# Refining a nanobody against a Paenibacillaceae transcriptional regulator

The surface this nanobody covers combines methionines, a phenylalanine and glutamates with a helix end that runs into a loop. It belongs to a transcriptional regulator from Paenibacillaceae, possibly one domain of the full protein.

Target: MTVILKPGVLDNLRNDMKMNDQEFSEFIGVSRSQLWRAKLPAVDKRFSLGKDFIAKVLAAFPNRTFEDIFFLDKVSHVCDKEISA

Starting nanobody: QVQLQESGGGLVQTGGSLRLSCKASGRTVRIKTLAWSRQAPGKQREFVASIHRYEDITYYSGSVKGRFTVSRDNAKETVYLQMNDLKPEDSAVYYCAASTRSGELTDPDDYAYWGRGTQVTVSS

In silico complex, binder last:
Amino acid sequence: MTVILKPGVLDNLRNDMKMNDQEFSEFIGVSRSQLWRAKLPAVDKRFSLGKDFIAKVLAAFPNRTFEDIFFLDKVSHVCDKEISA
Amino acid sequence: QVQLQESGGGLVQTGGSLRLSCKASGRTVRIKTLAWSRQAPGKQREFVASIHRYEDITYYSGSVKGRFTVSRDNAKETVYLQMNDLKPEDSAVYYCAASTRSGELTDPDDYAYWGRGTQVTVSS
Repeated sequence: MTVILKPGVLDNLRNDMKMNDQEFSEFIGVSRSQLWRAKLPAVDKRFSLGKDFIAKVLAAFPNRTFEDIFFLDKVSHVCDKEISA
Repeated sequence: QVQLQESGGGLVQTGGSLRLSCKASGRTVRIKTLAWSRQAPGKQREFVASIHRYEDITYYSGSVKGRFTVSRDNAKETVYLQMNDLKPEDSAVYYCAASTRSGELTDPDDYAYWGRGTQVTVSS
């Protein structure tokens, strides 16, 4: 079970707020590195998206739900492994 | 640091209207909430209204709900308080406040930055 960012959602928020990556990371309360790692593909060894990142993003955007910003990627892995194995 | 400057206070008759402004300057990037509080002589400072800096989220105290409207203009880094149907009980110094936190932040200790205030006096 892997939490990943929905494509483009955070970048669209940043653009709407007219912020660069440094300003946006400061607004959320995360480092630029944490923001960059969370945007990587989940298969990348540098990918990192933990509960602290999730909590800070949701606290920064109280009108947004978890499902507005994040995707829980568990269904395709379970189905693929059971069928292909 | 963040500096907040209120303006727009004054003397107004009961039933009248005023609009307050609060200009934010300095290192404002981490500010998530802007708010108005007020303090009448001999009373505790009380929450009036707040607005999230970027999302459409507002909160109002029960005593002002329906009469006051908080709004923002982010291009001007300014938040407003439109006060309608003013009553003598609304007479106070009105303070602008800012927080790096989100939510319904009604406690004065939720806010790290404060303006110097603007006097509103509502006559009978």

All structures and binding effects here are computed, not measured, and may be mistaken. Numbering is sequential along each chain, with no antibody scheme. Each candidate is made from, and compared with, the best nanobody so far, called the working design.

## CDR1 and CDR3 at the helix ends

The first candidate is V29I/K32R/S102N. In CDR1, Val29 rests on the target's Met19, Glu23 and Glu26, while Lys32 lies against Phe27 and Ala60 and hydrogen-bonds to the Phe27 backbone. Ser102, in CDR3, bonds to the target's Ala59 backbone. The candidate is predicted to bind on par with the working design and is set aside. Arg32 adds a backbone bond to target Ile28, and Asn102 reaches Ala60 and Pro62. However, the nanobody's His52 loses its bond to Ala60 and its Glu55 loses a salt bridge to Arg64, so gains and losses may cancel.

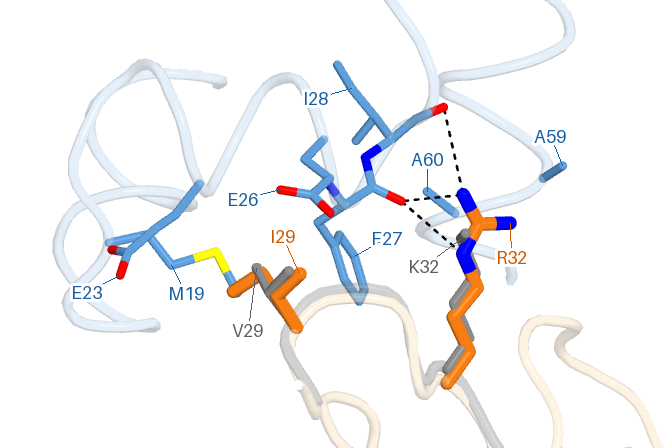
V29I and K32R near target Met19, Glu23, Glu26 and Phe27, with old side chains gray, new ones orange and target residues blue. Here and below, any dashes link polar atoms that lie close in one sampled model; the text counts only contacts that most of the models share.

K32V replaces the lysine bonded to the target's Phe27 backbone. Predicted engagement wanes sharply, and no reliable pose emerges. Valine probably lacks both the reach and the hydrogen-bond donor needed here.

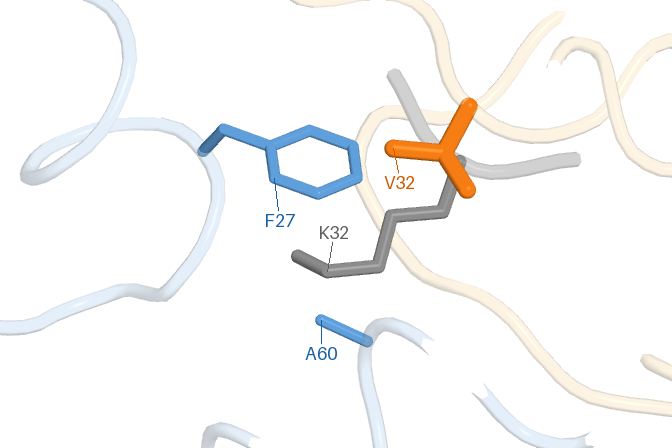
K32V beside target Phe27 and Ala60.

S102K lengthens the residue that bonds to target Ala59. The computed effect on binding is strongly negative. With the complex left uncertain, one can only infer that a long, charged side chain fits this helix end poorly.

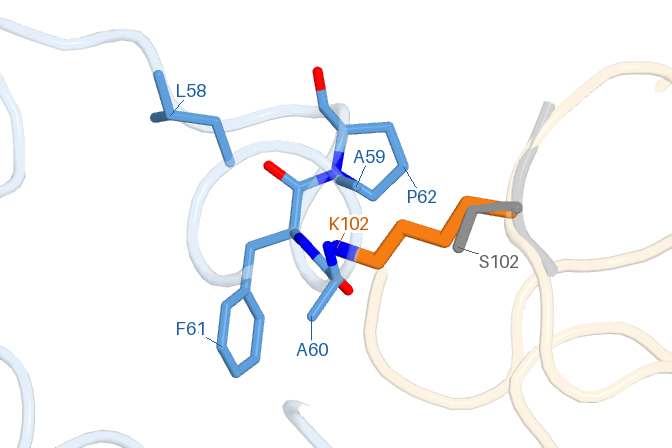
S102K, overlaid on the earlier pose, near target Ala59, Ala60 and Pro62.

## CDR2 at the methionine patch and adjoining loop

Tyr54 sits against the target's Met17, Met19 and Phe27. With Y54R, the model suggests a looser binder and finds no dependable placement. A charge is probably unwelcome among these nonpolar side chains.

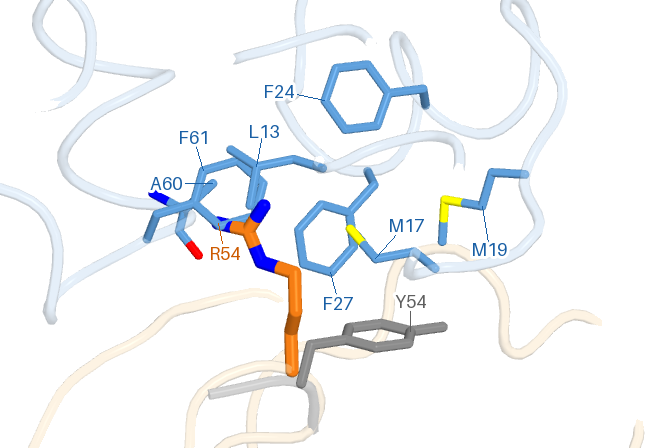
Y54R, overlaid on the earlier pose, near target Met17, Met19 and Phe27.

Y54N offers the same patch a small, neutral amide in place of the ring. Modelled engagement weakens, and the pose is again uncertain. Asparagine likely covers too little of the hydrophobic surface.

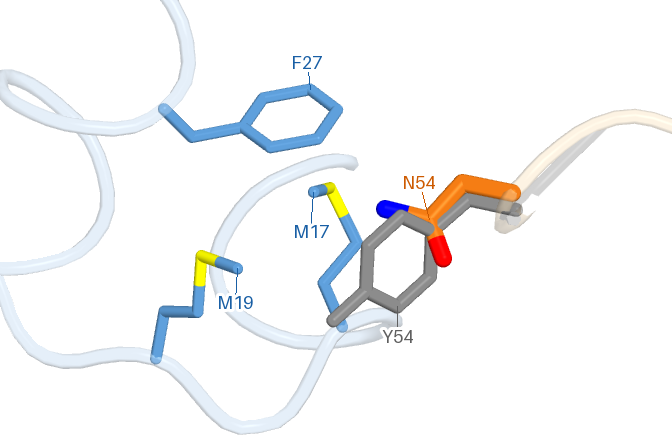
Y54N, overlaid on the earlier pose, with target Met17, Met19 and Phe27.

Next is E55L. Glu55 touches the target's Phe61 and Asn63, bonds to the Asn63 backbone and forms a salt bridge with Arg64. The predicted effect is negative, with no convincing complex. Leucine's side chain can make neither polar interaction, which may explain the decline.

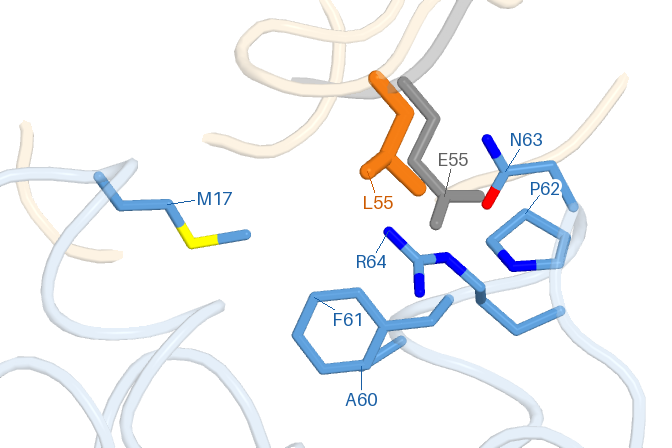
E55L near target Phe61, Asn63 and Arg64.

E55Y exchanges that glutamate for a ring with a hydroxyl. This candidate is expected to bind far more loosely and cannot be placed reliably. Both replacements remove the negative charge, suggesting that pairing with target Arg64 matters.

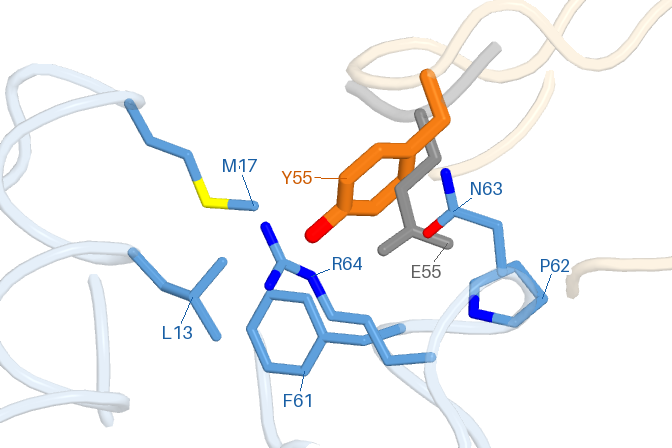
E55Y near target Phe61, Pro62, Asn63 and Arg64.

Y54F removes only the hydroxyl from the tyrosine on the methionine patch. Predicted engagement intensifies, and this becomes the working design. Phe54 still touches target Met17, Met19 and Phe27. The contacts alone do not explain the gain, but the ring may now settle in without the cost of stripping water from a hydroxyl.

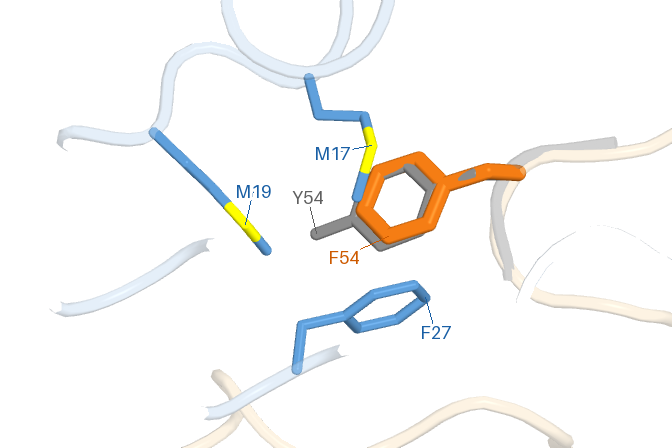
Y54F against target Met17, Met19 and Phe27.

## Across the three binding loops

S102T adds a methyl group to the serine bonded to target Ala59. The computed effect is neutral, so serine stays. Thr102 keeps the bond and also touches target Pro62, apparently to little benefit.

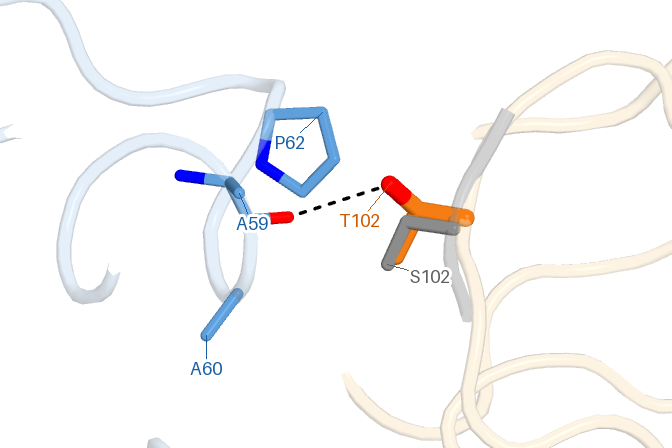
S102T beside target Ala59, Ala60 and Pro62.

F54W enlarges the ring lying on target Met17, Met19 and Phe27. The model points to looser binding and gives no trustworthy pose. Tryptophan may be too bulky, or its ring NH too polar, for this patch.

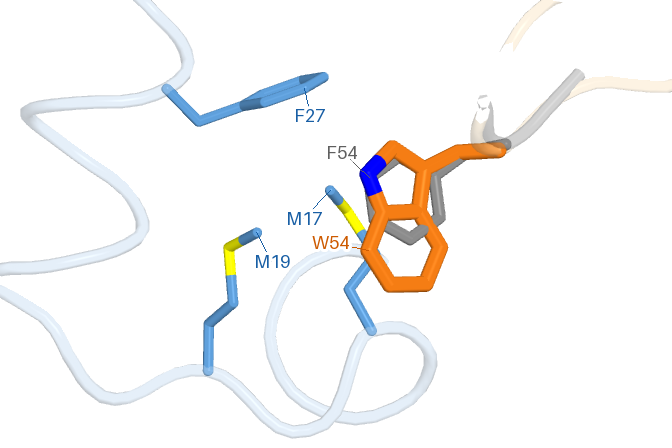
F54W with target Met17, Met19 and Phe27.

R30K alters a CDR1 arginine that, in the working design, leans on target Glu26 and forms a salt bridge with it. Predicted engagement holds about steady, and arginine is retained. Lys30 still touches Glu26 without the bridge, so that particular pairing seems dispensable when the positive charge remains.

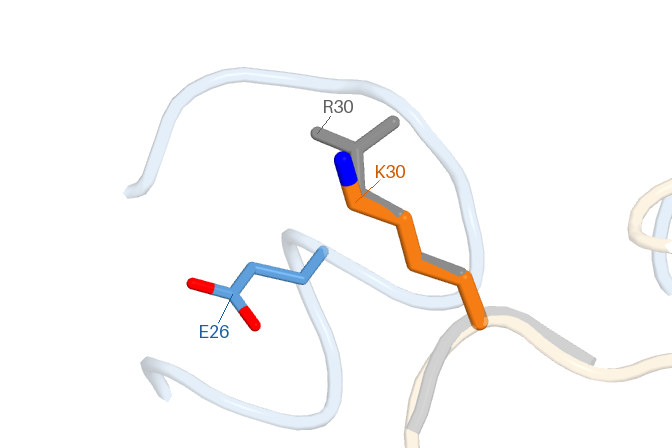
R30K beside target Glu26.

K32F/H52V/F54Y changes the lysine bonded to target Phe27, the histidine that bonds to the Ala60 backbone and touches Pro62, and the ring on the methionine patch. The expected effect is strongly negative, and the complex is poorly defined. Tyr54 was compatible with a defined pose earlier, so the lost hydrogen-bonding groups at 32 and 52 are plausible contributors, though their shares are unknown.

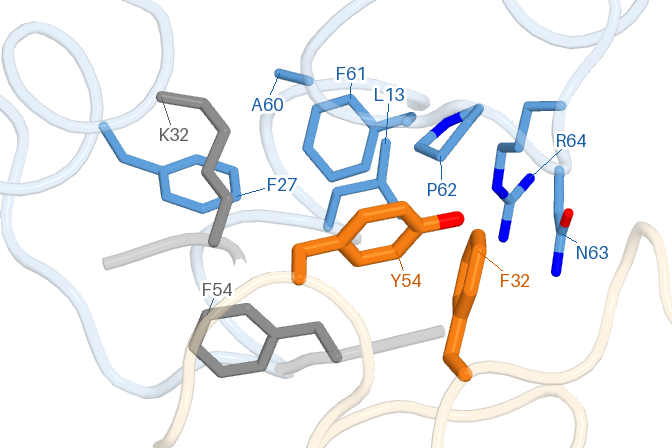
F54Y and K32F near target Phe27, Ala60, Phe61 and Pro62.

## The Pro62–Asn63 loop and the wider interface

In CDR2, Ile57 lies against the target's Pro62 and Asn63. The I57Y candidate is predicted to bind far more tightly and becomes the working design, with Phe54 retained. Tyr57 has the same partners, so the reason must be inferred. Aromatic rings often stack well on proline, and this one may cover the loop more fully.

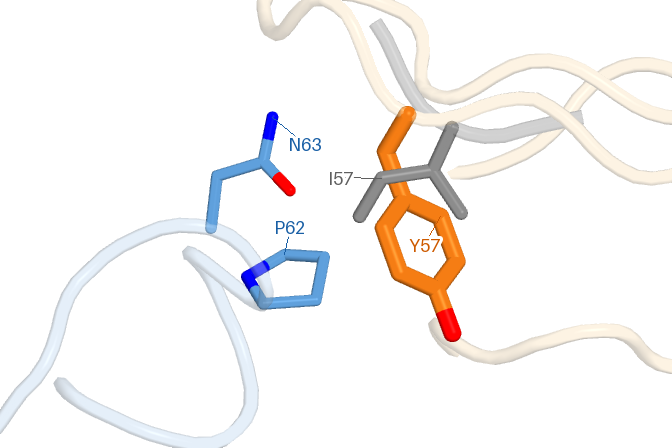
I57Y against target Pro62 and Asn63.

R27L/R30K/Y57L changes that tyrosine and two CDR1 residues: Arg27, here salt-bridged to target Glu26, and Arg30, which touches Glu26. Modelled engagement falls steeply. Leu27 makes no lasting contact, while Lys30 and Leu57 keep their neighbors. The nanobody's Val29 picks up Met19, but its Glu55 no longer rests on Asn63. Since R30K alone made little difference, suspicion falls on the lost bridge at 27, the lost ring at 57, or both.

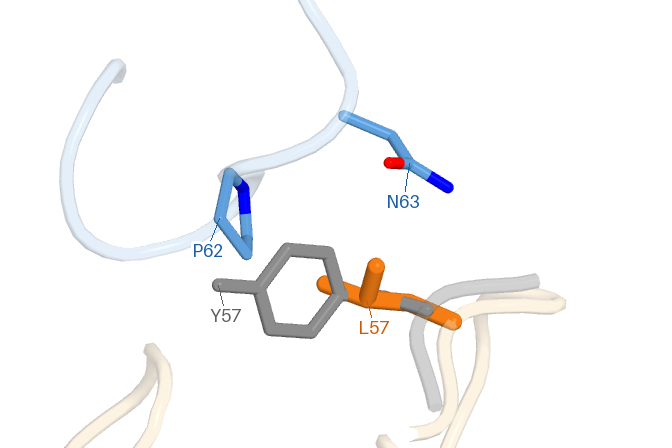
Y57L beside target Pro62 and Asn63.

S102A/E104R/D109S lies entirely in CDR3. Ser102 now touches target Pro62 as well as bonding to Ala59, whereas Glu104 and Asp109 have no stable target contact. The predicted effect is positive, and all three substitutions enter the working design. Ala102 gives up the bond and nestles against Ala60 and Pro62, while Arg104 and Ser109 remain out of steady contact. Nonpolar packing, a more positive loop or an altered loop shape could each help, but no substitution can be credited alone.

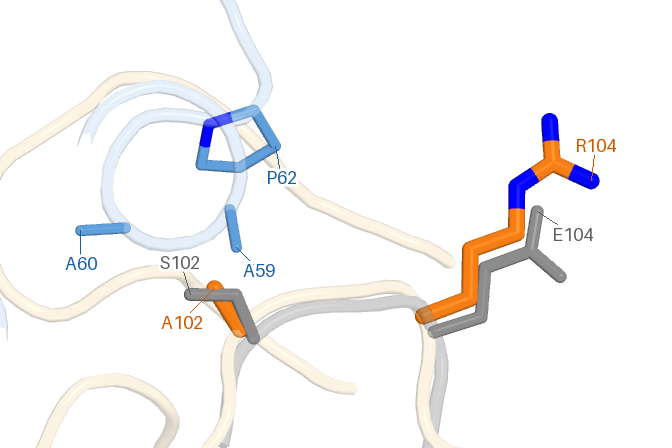
S102A and E104R with target Ala59, Ala60 and Pro62.

V29M/R30D/F54K replaces the valine on target Glu23 and Glu26, the arginine bridged to Glu26, and the phenylalanine on the methionine patch. The model suggests a much looser binder, without a credible pose. Asp30 would face a like charge and Lys54 would bring charge to a nonpolar surface, so either could contribute. The role of Met29 is unresolved.

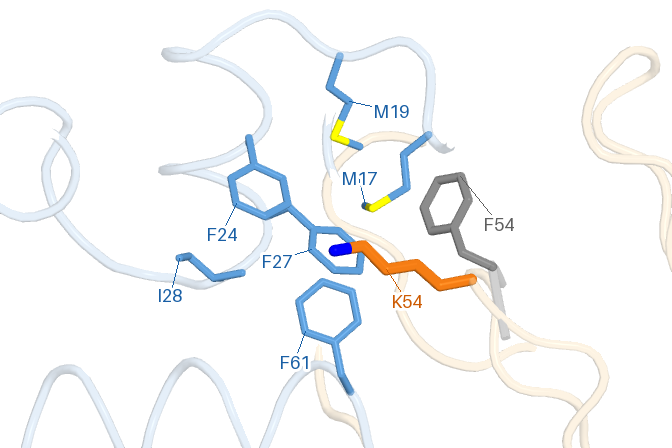
F54K, overlaid on the earlier pose, near target Met17, Met19 and Phe27.

K32S/D56E/Y57F changes the lysine on target Phe27 and Ala60, the aspartate whose backbone bonds to Asn63, and the tyrosine on Pro62 and Asn63. Computed engagement drops markedly. Glu56 and Phe57 preserve their contacts, but Ser32 merely touches Phe27, losing the backbone bond and Ala60. The nanobody's Val29 also leaves Glu26, and its Glu55 loses the bond to Asn63. Shortening residue 32 is a plausible cause, echoing K32V, though the tyrosine hydroxyl could matter too.

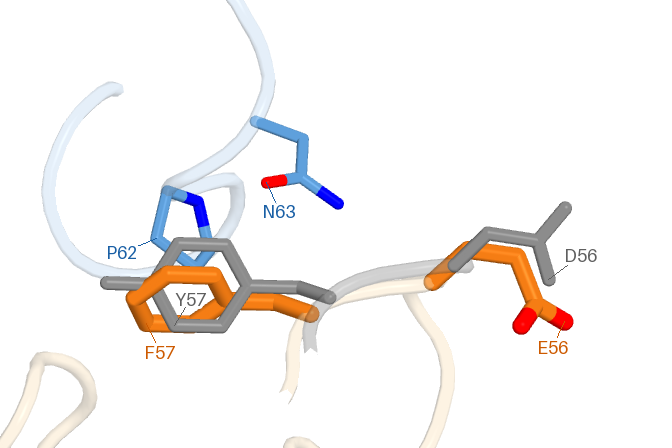
Y57F and D56E near target Pro62 and Asn63.

Y57R puts arginine in place of the ring covering target Pro62 and Asn63. The predicted effect is strongly negative. Arg57 touches both residues and even adds hydrogen bonds to Asn63 and the Pro62 backbone. Those bonds may not repay the loss of aromatic packing or the cost of partly burying a charge.

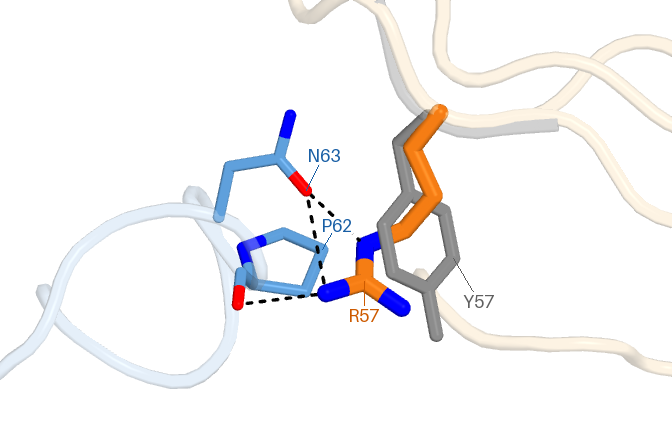
Y57R beside target Pro62 and Asn63.

## The whole interface

The best design overall carries Y54F/I57Y/S102A/E104R/D109S. It has a confidently modelled interface and is predicted to bind far better than the starting nanobody.

Final nanobody: QVQLQESGGGLVQTGGSLRLSCKASGRTVRIKTLAWSRQAPGKQREFVASIHRFEDYTYYSGSVKGRFTVSRDNAKETVYLQMNDLKPEDSAVYYCAASTRAGRLTDPSDYAYWGRGTQVTVSS

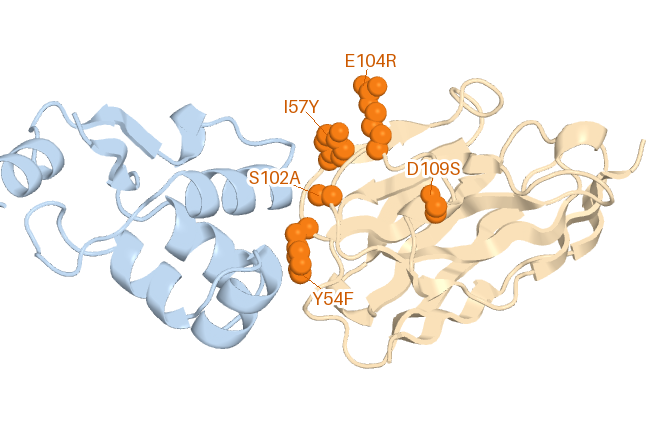
The final complex, with the target pale blue, the nanobody pale orange and side chains that differ from the start as orange spheres.

Against this target, the predictions favor a CDR2 with phenylalanine at 54 on the Met17, Met19 and Phe27 patch, glutamate at 55 facing Arg64, and tyrosine at 57 over Pro62 and Asn63. In CDR1, they favor a long hydrogen-bond donor such as Lys32 reaching the target's Phe27 backbone, with positive residues near Glu26. His52 is worth keeping for its bond to the target's Ala60 backbone, although it was never changed alone. Position 102 appears to suit a compact side chain, with alanine favored in the company of Arg104 and Ser109.

The predictions argue against short side chains at 32, charged, small polar or oversized ones at 54, leucine or tyrosine at 55, arginine at 57 and lysine at 102. Extra hydrogen bonds do not by themselves improve predicted binding here, and the clearest gains come from suiting an aromatic side chain to the surface beneath it.